# Mutating an antibody Fv against a Telluria group cytoplasmic protein

The target is a cytoplasmic protein from the Telluria group, or possibly one domain of it: MKTEVAQELSNQLSDILGQLDNSVRLVMENCKEEEFHSFREGIGKVMGALVLDVMEPLYATNPEVKPADYA

The starting antibody Fv is: VH: QVQLQESGAEVMKPGASVKISCKATGYYDYGKNIEWVKQRPGHGLEWIGEIYLRWGGKYYNEKFKGKATFTADTSSNTAYMQLSSLTSEDSAVYYCAREVFTITYWGQGTTLTVSS VL: DIELTQSPATLSVTPGDSVSLSCRASQSVGDSLHWYQQKSHESPRLLIKYASESVSGIPSRFSGSGSGTDFTLSINSVETEDFGMYFCQQTYSLPLTFGGGTKLEIK

Predicted complex (target, then binder):
């Protein structure tokens, strides 16, 4: 993959990951404990799939675009 | 590699307070929480609660409200648990744990002894 | 709180035996039930997640089954390194809770 494309993907996927995490915070701060726990568990699975199945392979092929704070 | 390093063992007097630390290193990602677990011989494992390092959100098991207080330093990926008004019932091993993509990793444990 | 009842409390076996450990929940936890091993003087180690999902680095002789209220951890051909405590944990509802444990010991 061209480095320019890999860099843009890394930026977009990192932003998506951050927004998924922000949604967990939104529910924690505004919803009942039961709703928070259920939502957090679902989002955790989604975030796990995003990182393990998409982001890790990207950084294995294009390590030069891996963010410093990723690890 | 994900690693959790807890502060060292403590020996305390009844009525005192103690602060246990848990430093997370390795793979950093969003959605992380640090959980705290108490283990006494013969009493199994008890979930104390959790704190989110990124924004400081907290949940306490009702049994530990007033006993445990969570704080965090997000710049150092360190969670803290303060235990107040110590009694002999607080003598235990305290673990921190962290879920990373459905896998839970555990610290080495902090032994607290409260002697009368 | 959801109570998890593990049985038996102690299971004495000879290496090579196959065993099953039970965990029963006081109400349904769906598949949000996880199994841990704790050897003497060590931290817990995750063996099985979400009732039956394998964990990387865990020997294939460990498997899980069940849903709802009745769960089983199976160890096919127990090895000497498997002796220790086994706990189930539910993550369906707060507070998170653990079973009382099953001690697996050498006969």
């Amino acid at each position: 993959m061209k480095t320019e494309v890999a860099q843009e993907l890394s930026n977009q996927l990192s932003d998506i990951l951050g927004q998924l995490d922000n949604s967990v915070r939104l529910v924690m701060e505004n919803c009942k404990e039961e709703e928070f726990h259920s939502f957090r568990e679902g989002i955790g699975k989604v975030m796990g799939a995003l990182v393990l199945d998409v982001m890790e392979p990207l950084y294995a092929t294009n390590p030069e675009v891996k963010p410093a704070d990723y690890a | 590699q994900v690693q959790l390093q807890e502060s060292g063992a403590e020996v305390m007097k009844p009525g005192a307070s103690v602060k246990i630390s848990c430093k997370a290193t390795g793979y950093y990602d969003y959605g992380k929480n640090i959980e705290w677990v108490k283990q006494r011989p013969g009493h199994g494992l008890e979930w104390i609660g959790e704190i989110y390092l990124r924004w400081g959100g907290k949940y306490y098991n009702e049994k530990f409200k007033g006993k445990a207080t969570f704080t965090a330093d997000t710049s150092s990926n360190t969670a803290y648990m303060q235990l107040s008004s110590l009694t002999s019932e607080d003598s235990a091993v305290y673990y921190c744990a962290r879920e990373v993509f459905t896998i839970t990793y555990w610290g080495q444990g902090t032994t607290l002894t409260v002697s009368s | 709180d959801i109570e998890l009842t593990q049985s038996p409390a102690t299971l004495s076996v000879t290496p090579g035996d196959s065993v099953s450990l039970s965990c029963r929940a006081s109400q349904s936890v769906g598949d949000s039930l996880h199994w841990y091993q704790q050897k003497s003087h060590e931290s817990p180690r995750l063996l099985i997640k979400y009732a039956s999902e394998s964990v990387s680095g865990i020997p294939s002789r460990f498997s899980g089954s069940g849903s709802g209220t009745d769960f089983t951890l199976s160890i096919n051909s127990v090895e000497t390194e498997d002796f220790g405590m086994y706990f189930c944990q539910q993550t369906y509802s707060l507070p998170l809770t653990f079973g009382g444990g099953t001690k697996l010991e050498i006969k």

The site is mostly helical. The heavy chain covers target Asp21, Arg40 and hydrophobic residues including Val24, Met28, Phe36 and Met47, while the light chain meets target Glu33, His37, Glu41 and Lys45. A target loop, Asp69 to Ala71, borders the site.

Residues are numbered sequentially along each chain, not by an antibody scheme. Each mutant is built from and compared with the template, the best design so far. All structures and outcomes here are computed predictions, and none comes from an assay.

## 1. Light-chain Ser32Arg and Tyr92Gln

What do light-chain Ser32Arg and Tyr92Gln do together?

Predicted binding is about the same, so the template stays. Arg32 replaces serine's hydrogen bond to target Glu41 with a salt bridge, but light-chain Thr91 loses its own bond to that glutamate, perhaps cancelling the gain. Position 92 only grazes target His37 either way.

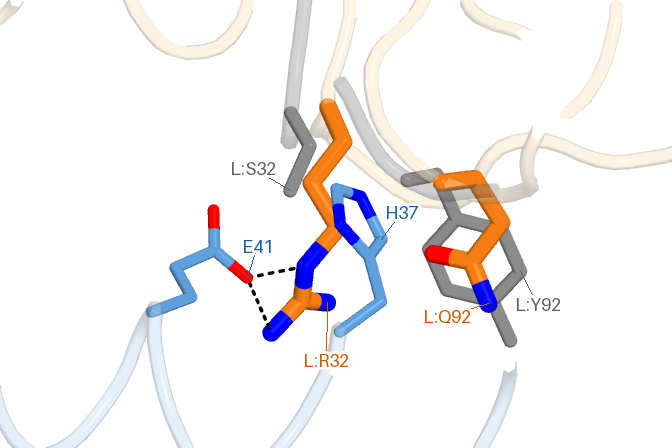
Light-chain Ser32Arg and Tyr92Gln with target His37 and Glu41, showing old side chains in gray, new ones in orange and target residues in blue. Throughout, dashed lines are the polar contacts of just the one model drawn; a bond that most other predictions lack is treated as absent in the text.

## 2. Heavy-chain Tyr52Gln

How does heavy-chain Tyr52Gln fare?

It is predicted to bind worse and is dropped. Tyrosine lies against target Met28, Phe36 and Arg40 and hydrogen-bonds to the arginine. The mutant cannot be placed reliably, so the ring's importance is inferred from the old contacts alone.

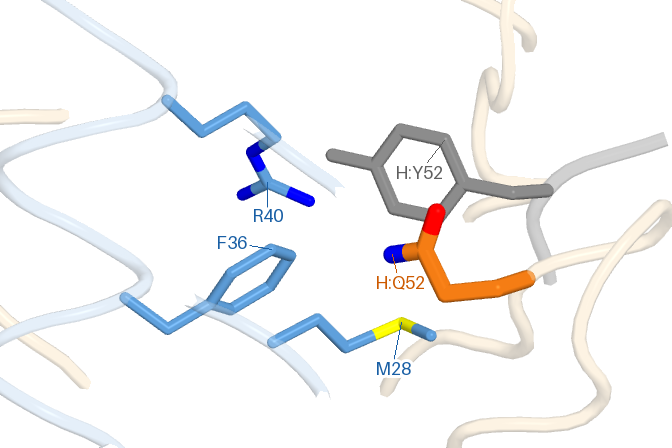
Heavy-chain Tyr52Gln with target Met28, Phe36 and Arg40.

## 3. Heavy-chain Asn33Asp and light-chain Ser93Arg

What follows from pairing heavy-chain Asn33Asp with light-chain Ser93Arg?

Expected affinity hardly moves, and neither is kept. Asp33 turns a glancing contact with target Arg40 into a salt bridge, while position 93 goes from brushing target His37 to brushing Glu34. The cost of stripping water from the new charge may offset the bridge.

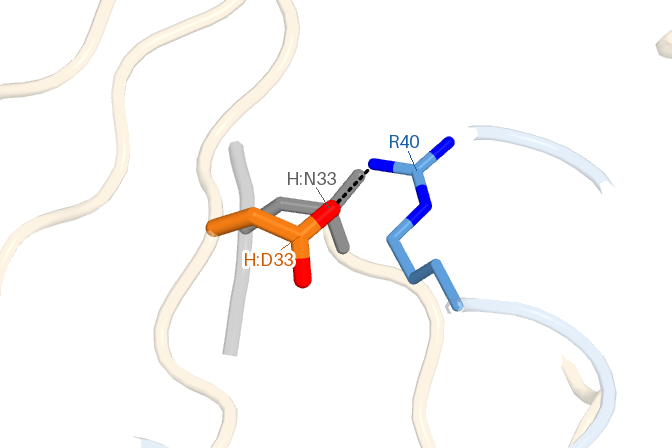
Heavy-chain Asn33Asp with target Arg40.

## 4. Heavy-chain Gly31Leu

What is the effect of heavy-chain Gly31Leu?

It is predicted to improve binding, and this mutant becomes the template. Glycine offers just a backbone hydrogen bond to target Asp21. Leucine keeps that bond and nestles against target Asp21, Val24, Arg40, Ile43 and Met47, probably filling a largely hydrophobic space that glycine leaves open.

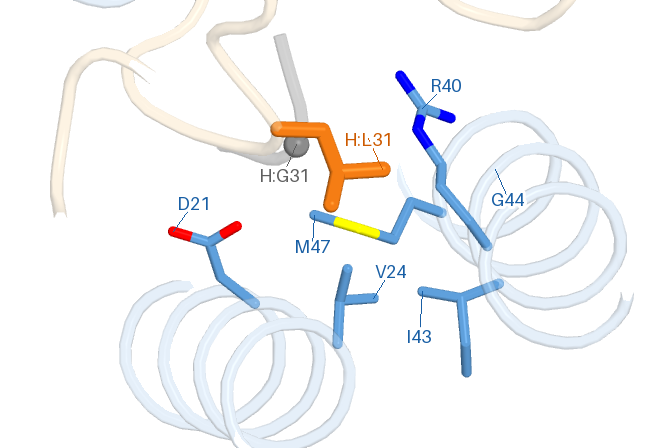
Heavy-chain Gly31Leu with target Asp21, Val24, Arg40, Ile43, Gly44 and Met47.

## 5. Heavy-chain Lys58Ala and light-chain Ser93Glu

How do heavy-chain Lys58Ala and light-chain Ser93Glu affect the design?

The mutant is comparable by the score, and the template stands. Before and after, position 58 only skims target Met28 and position 93 only skims target His37, which suggests that their charges matter little.

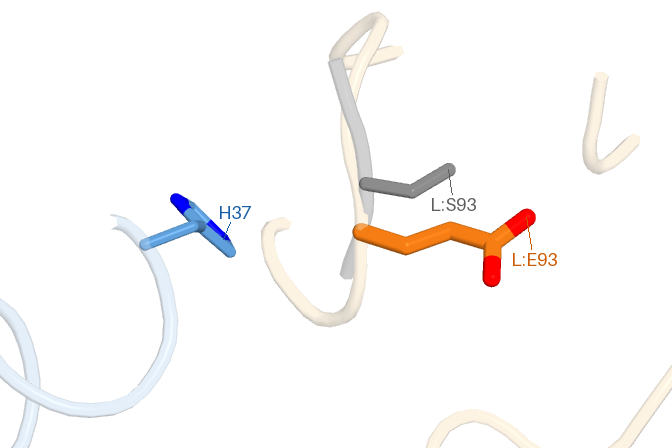
Light-chain Ser93Glu with target His37.

## 6. Heavy-chain Asp29Lys and Tyr59Ile

What happens with heavy-chain Asp29Lys and Tyr59Ile?

The pair is expected to enhance affinity, and both enter the template. Asp29 sits near another negative charge, target Asp69, whereas lysine forms a salt bridge with it. Ile59 covers target Met28, Glu33 and Phe36 as tyrosine does, and light-chain Leu94 gains packing and a backbone hydrogen bond with target Glu34. Turning repulsion into attraction is a plausible explanation, though neither mutation is tested alone.

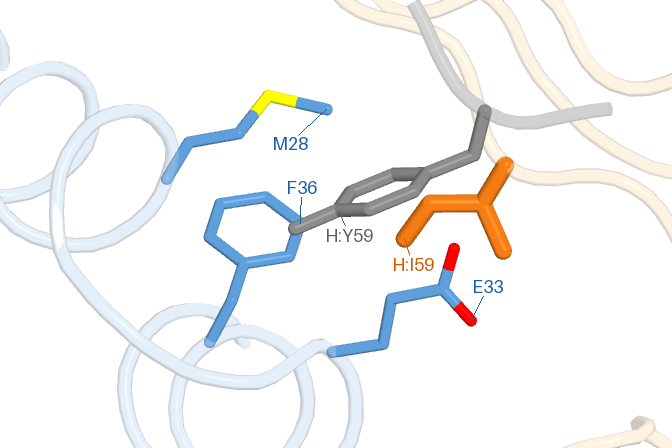
Heavy-chain Tyr59Ile with target Met28, Glu33 and Phe36.

## 7. Heavy-chain Lys32Phe and Ile59Tyr

What if heavy-chain Lys32Phe accompanies the reversion Ile59Tyr?

This mutant is superior by the score and becomes the template. Position 59 still meets target Met28, Glu33 and Phe36, and neither residue at 32 makes lasting contact with the target. Heavy-chain Trp55 gains packing on target Asp21, while some other contacts lapse, including light-chain Leu94's bond to target Glu34. The contacts do not clearly explain the gain; Phe32 might shape its loop, or tyrosine might fit more snugly.

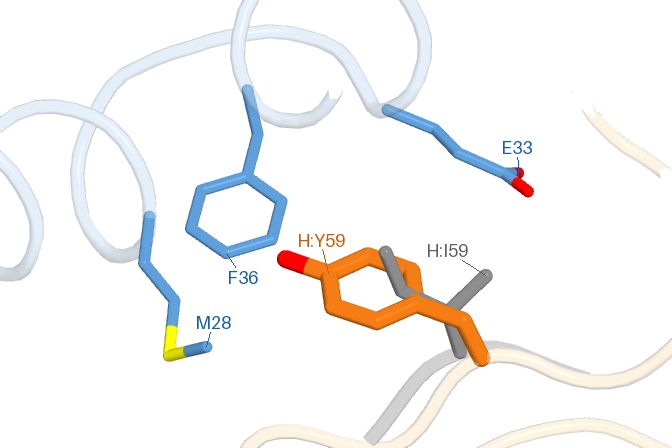
Heavy-chain Ile59Tyr with target Met28, Glu33 and Phe36.

## 8. Heavy-chain Gly26Asn and Phe101Leu

Where do heavy-chain Gly26Asn and Phe101Leu lead?

They are predicted to impair binding and are discarded. Phe101 rests on target Met47, Gly48 and Val51; leucine reaches Leu52 but gives up Met47. A flat ring may better suit the helix surface exposed at a glycine. Asn26 could also contribute: a faint contact with target Ala71 disappears, and replacing glycine can strain a loop.

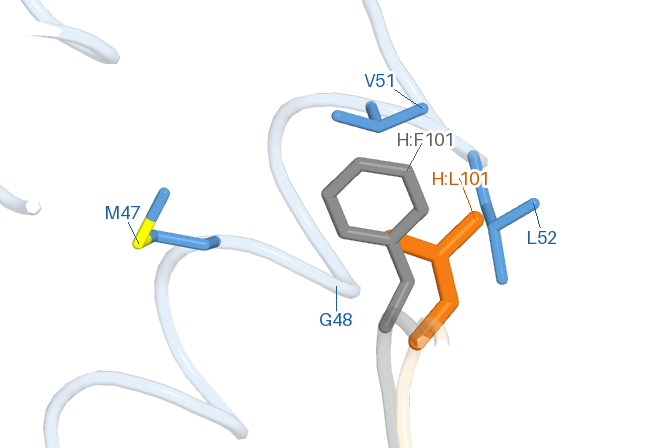
Heavy-chain Phe101Leu with target Met47, Gly48, Val51 and Leu52.

## 9. Heavy-chain Trp55Asn

What does heavy-chain Trp55Asn do?

It is expected to reduce affinity, so tryptophan stays. The indole spans target Asp21, Val24, Arg25 and Met28, whereas asparagine reaches only Met28. A small polar side chain apparently cannot replace that broad nonpolar surface.

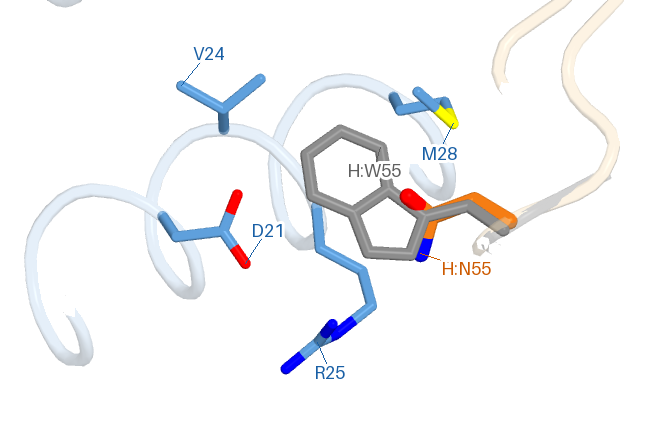
Heavy-chain Trp55Asn with target Asp21, Val24, Arg25 and Met28.

## 10. Heavy-chain Tyr30Met and Leu31Val

How does the design respond to heavy-chain Tyr30Met and Leu31Val?

It is predicted to bind far worse, and the template is retained. Together, Tyr30 and Leu31 cover target Leu17, Gly18, Asp21, Val24, Arg40 and Met47. In the mutant the antibody shifts, leaving Met30 just brushing target Ser14 and Tyr70, and Val31 brushing Tyr70. The original pair probably anchors the loop, but their separate shares are unknown.

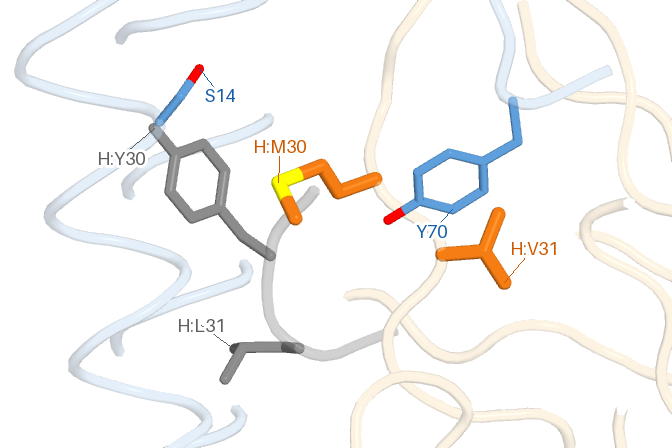
Heavy-chain Tyr30Met and Leu31Val with target Ser14 and Tyr70, the old binder overlaid on the new pose.

## 11. Heavy-chain Lys29Leu and Phe101Val

What comes of heavy-chain Lys29Leu with Phe101Val?

The mutant is greatly inferior by the score and is set aside. Leu29 cannot form the salt bridge to target Asp69, and Val101 leaves the patch around target Gly48, scarcely reaching Lys45. The antibody moves, and heavy-chain Tyr30 and Leu31 lose contacts with target Asp21. Either mutation, or both, could be responsible.

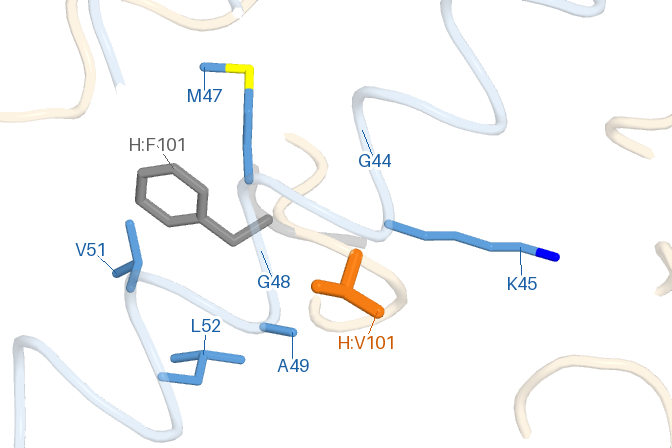
Heavy-chain Phe101Val with target residues including Lys45, Met47, Gly48 and Val51.

## 12. Light-chain Ser93Gly

How does light-chain Ser93Gly compare with the template?

Predicted binding is essentially unchanged, and serine stays. Both residues make only marginal contact with target His37, consistent with a position at the edge of the interface.

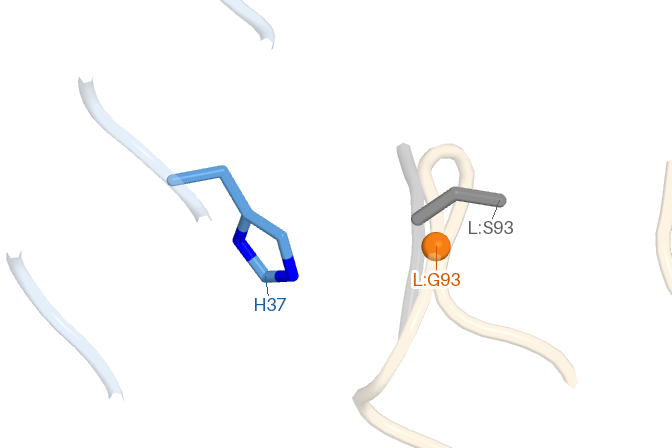
Light-chain Ser93Gly with target His37.

## 13. Heavy-chain Tyr27Leu and Leu31Phe

What results from heavy-chain Tyr27Leu and Leu31Phe?

Together they are expected to reduce affinity, and neither is adopted. Leu27 keeps target Ala71 but loses Tyr70. Phe31 still meets target Val24, Arg40 and Met47 and adds Gly44, yet loses packing on Asp21 and the backbone hydrogen bond to Arg40. The cause may be extra bulk at 31, the missing ring at 27, or both.

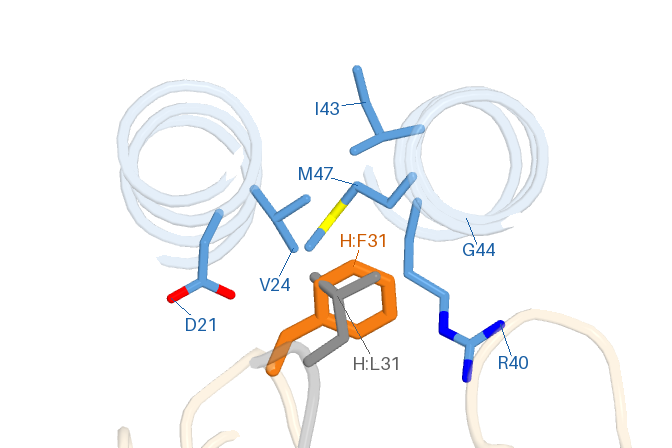
Heavy-chain Leu31Phe with target Asp21, Val24, Arg40, Ile43, Gly44 and Met47.

## 14. Heavy-chain Lys29Ser and light-chain Tyr92Gly

What happens when heavy-chain Lys29Ser joins light-chain Tyr92Gly?

They are predicted to impair binding severely, so the template remains. Ser29 loses the salt bridge to target Asp69, and the antibody repositions, taking heavy-chain Tyr30 off target Leu17, Asp21 and Met47. The lost bridge is a likely factor. Position 92 only grazes target His37 in either form, but glycine could loosen its loop.

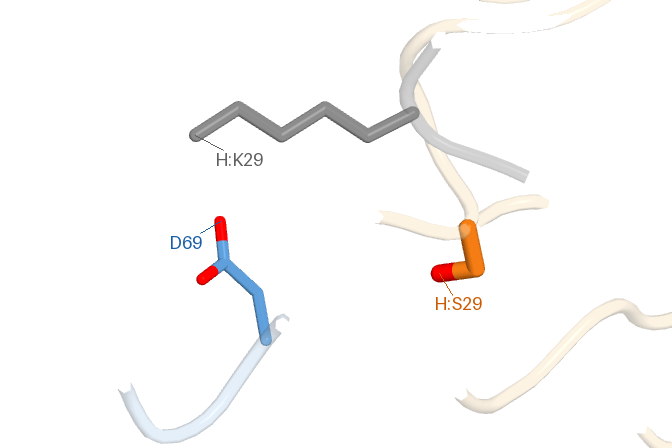
Heavy-chain Lys29Ser with target Asp69.

## 15. Heavy-chain Tyr59Lys

What is the outcome of heavy-chain Tyr59Lys?

The mutant is inferior by the score and is not kept. Lysine meets the same target residues, Met28, Glu33 and Phe36, so the contacts alone do not explain this. A flexible, charged side chain may suit the methionine and phenylalanine less well than a ring does.

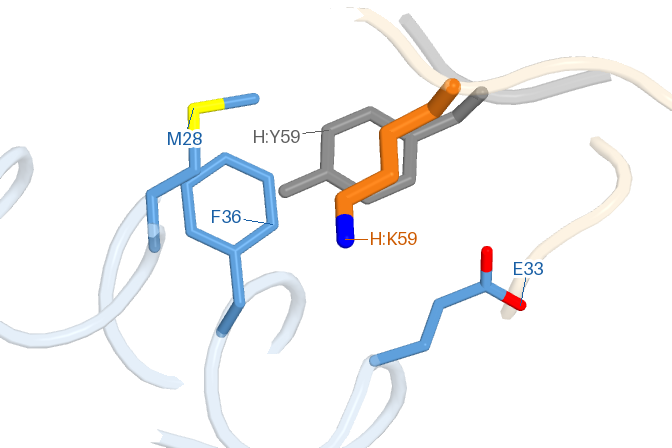
Heavy-chain Tyr59Lys with target Met28, Glu33 and Phe36.

## 16. Heavy-chain Tyr59Ser and light-chain Ser93Val

How do heavy-chain Tyr59Ser and light-chain Ser93Val turn out?

This mutant is predicted to bind worse, leaving the template in place. Ser59 loses target Phe36 and hardly reaches Met28 and Glu33, while position 93 still only skims target His37. Given the tolerance seen at 93, lost packing at 59 is the likelier cause.

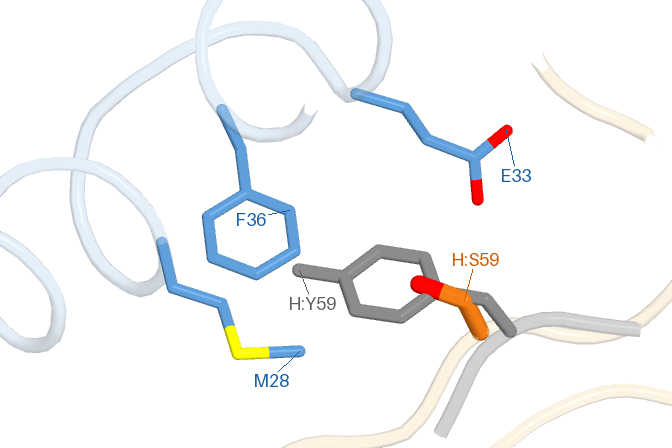
Heavy-chain Tyr59Ser with target Met28, Glu33 and Phe36.

## The final design

The best design overall is mutant 7: VH: QVQLQESGAEVMKPGASVKISCKATGYYKYLFNIEWVKQRPGHGLEWIGEIYLRWGGKYYNEKFKGKATFTADTSSNTAYMQLSSLTSEDSAVYYCAREVFTITYWGQGTTLTVSS VL: DIELTQSPATLSVTPGDSVSLSCRASQSVGDSLHWYQQKSHESPRLLIKYASESVSGIPSRFSGSGSGTDFTLSINSVETEDFGMYFCQQTYSLPLTFGGGTKLEIK

It differs from the start by heavy-chain Asp29Lys, Gly31Leu and Lys32Phe. It is predicted to bind far better than the starting Fv, and its interface is modelled with confidence.

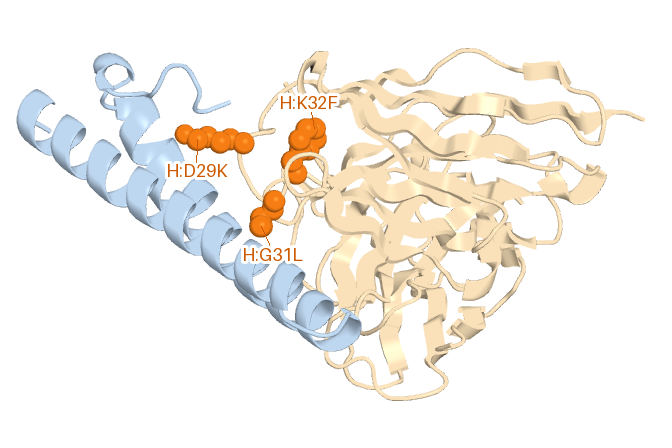
The whole final complex, with the target pale blue, the binder pale orange and side chains that differ from the start as orange spheres.

## What this target wants from a binder

The predictions favor leucine at heavy-chain 31, against target Val24, Arg40 and Met47; this is the only gain traced to a single mutation. They also favor heavy-chain Tyr52, Trp55 and Tyr59 around target Met28, where the polar or charged replacements tried all fare worse.

Evidence from paired mutations points to a positive charge at heavy-chain 29, facing target Asp69, and to aromatic rings at heavy-chain 27, 30 and 101, beside target Tyr70, Gly18 and Gly48 respectively. Heavy-chain Phe32 is retained, though its role is unclear.

In the final model, light-chain Asp31, Ser32, Tyr50, Thr91 and Leu94 hold the polar stretch of target Glu33, His37, Glu41 and Lys45, while light-chain 93 tolerates varied side chains. Extra salt bridges to target Arg40 or Glu41, which already have partners, bring no evident benefit in the pairs tried. The predictions argue against shrinking the heavy chain's contacting aromatics, replacing its Leu31 with valine or phenylalanine, or giving up the charge on its Lys29.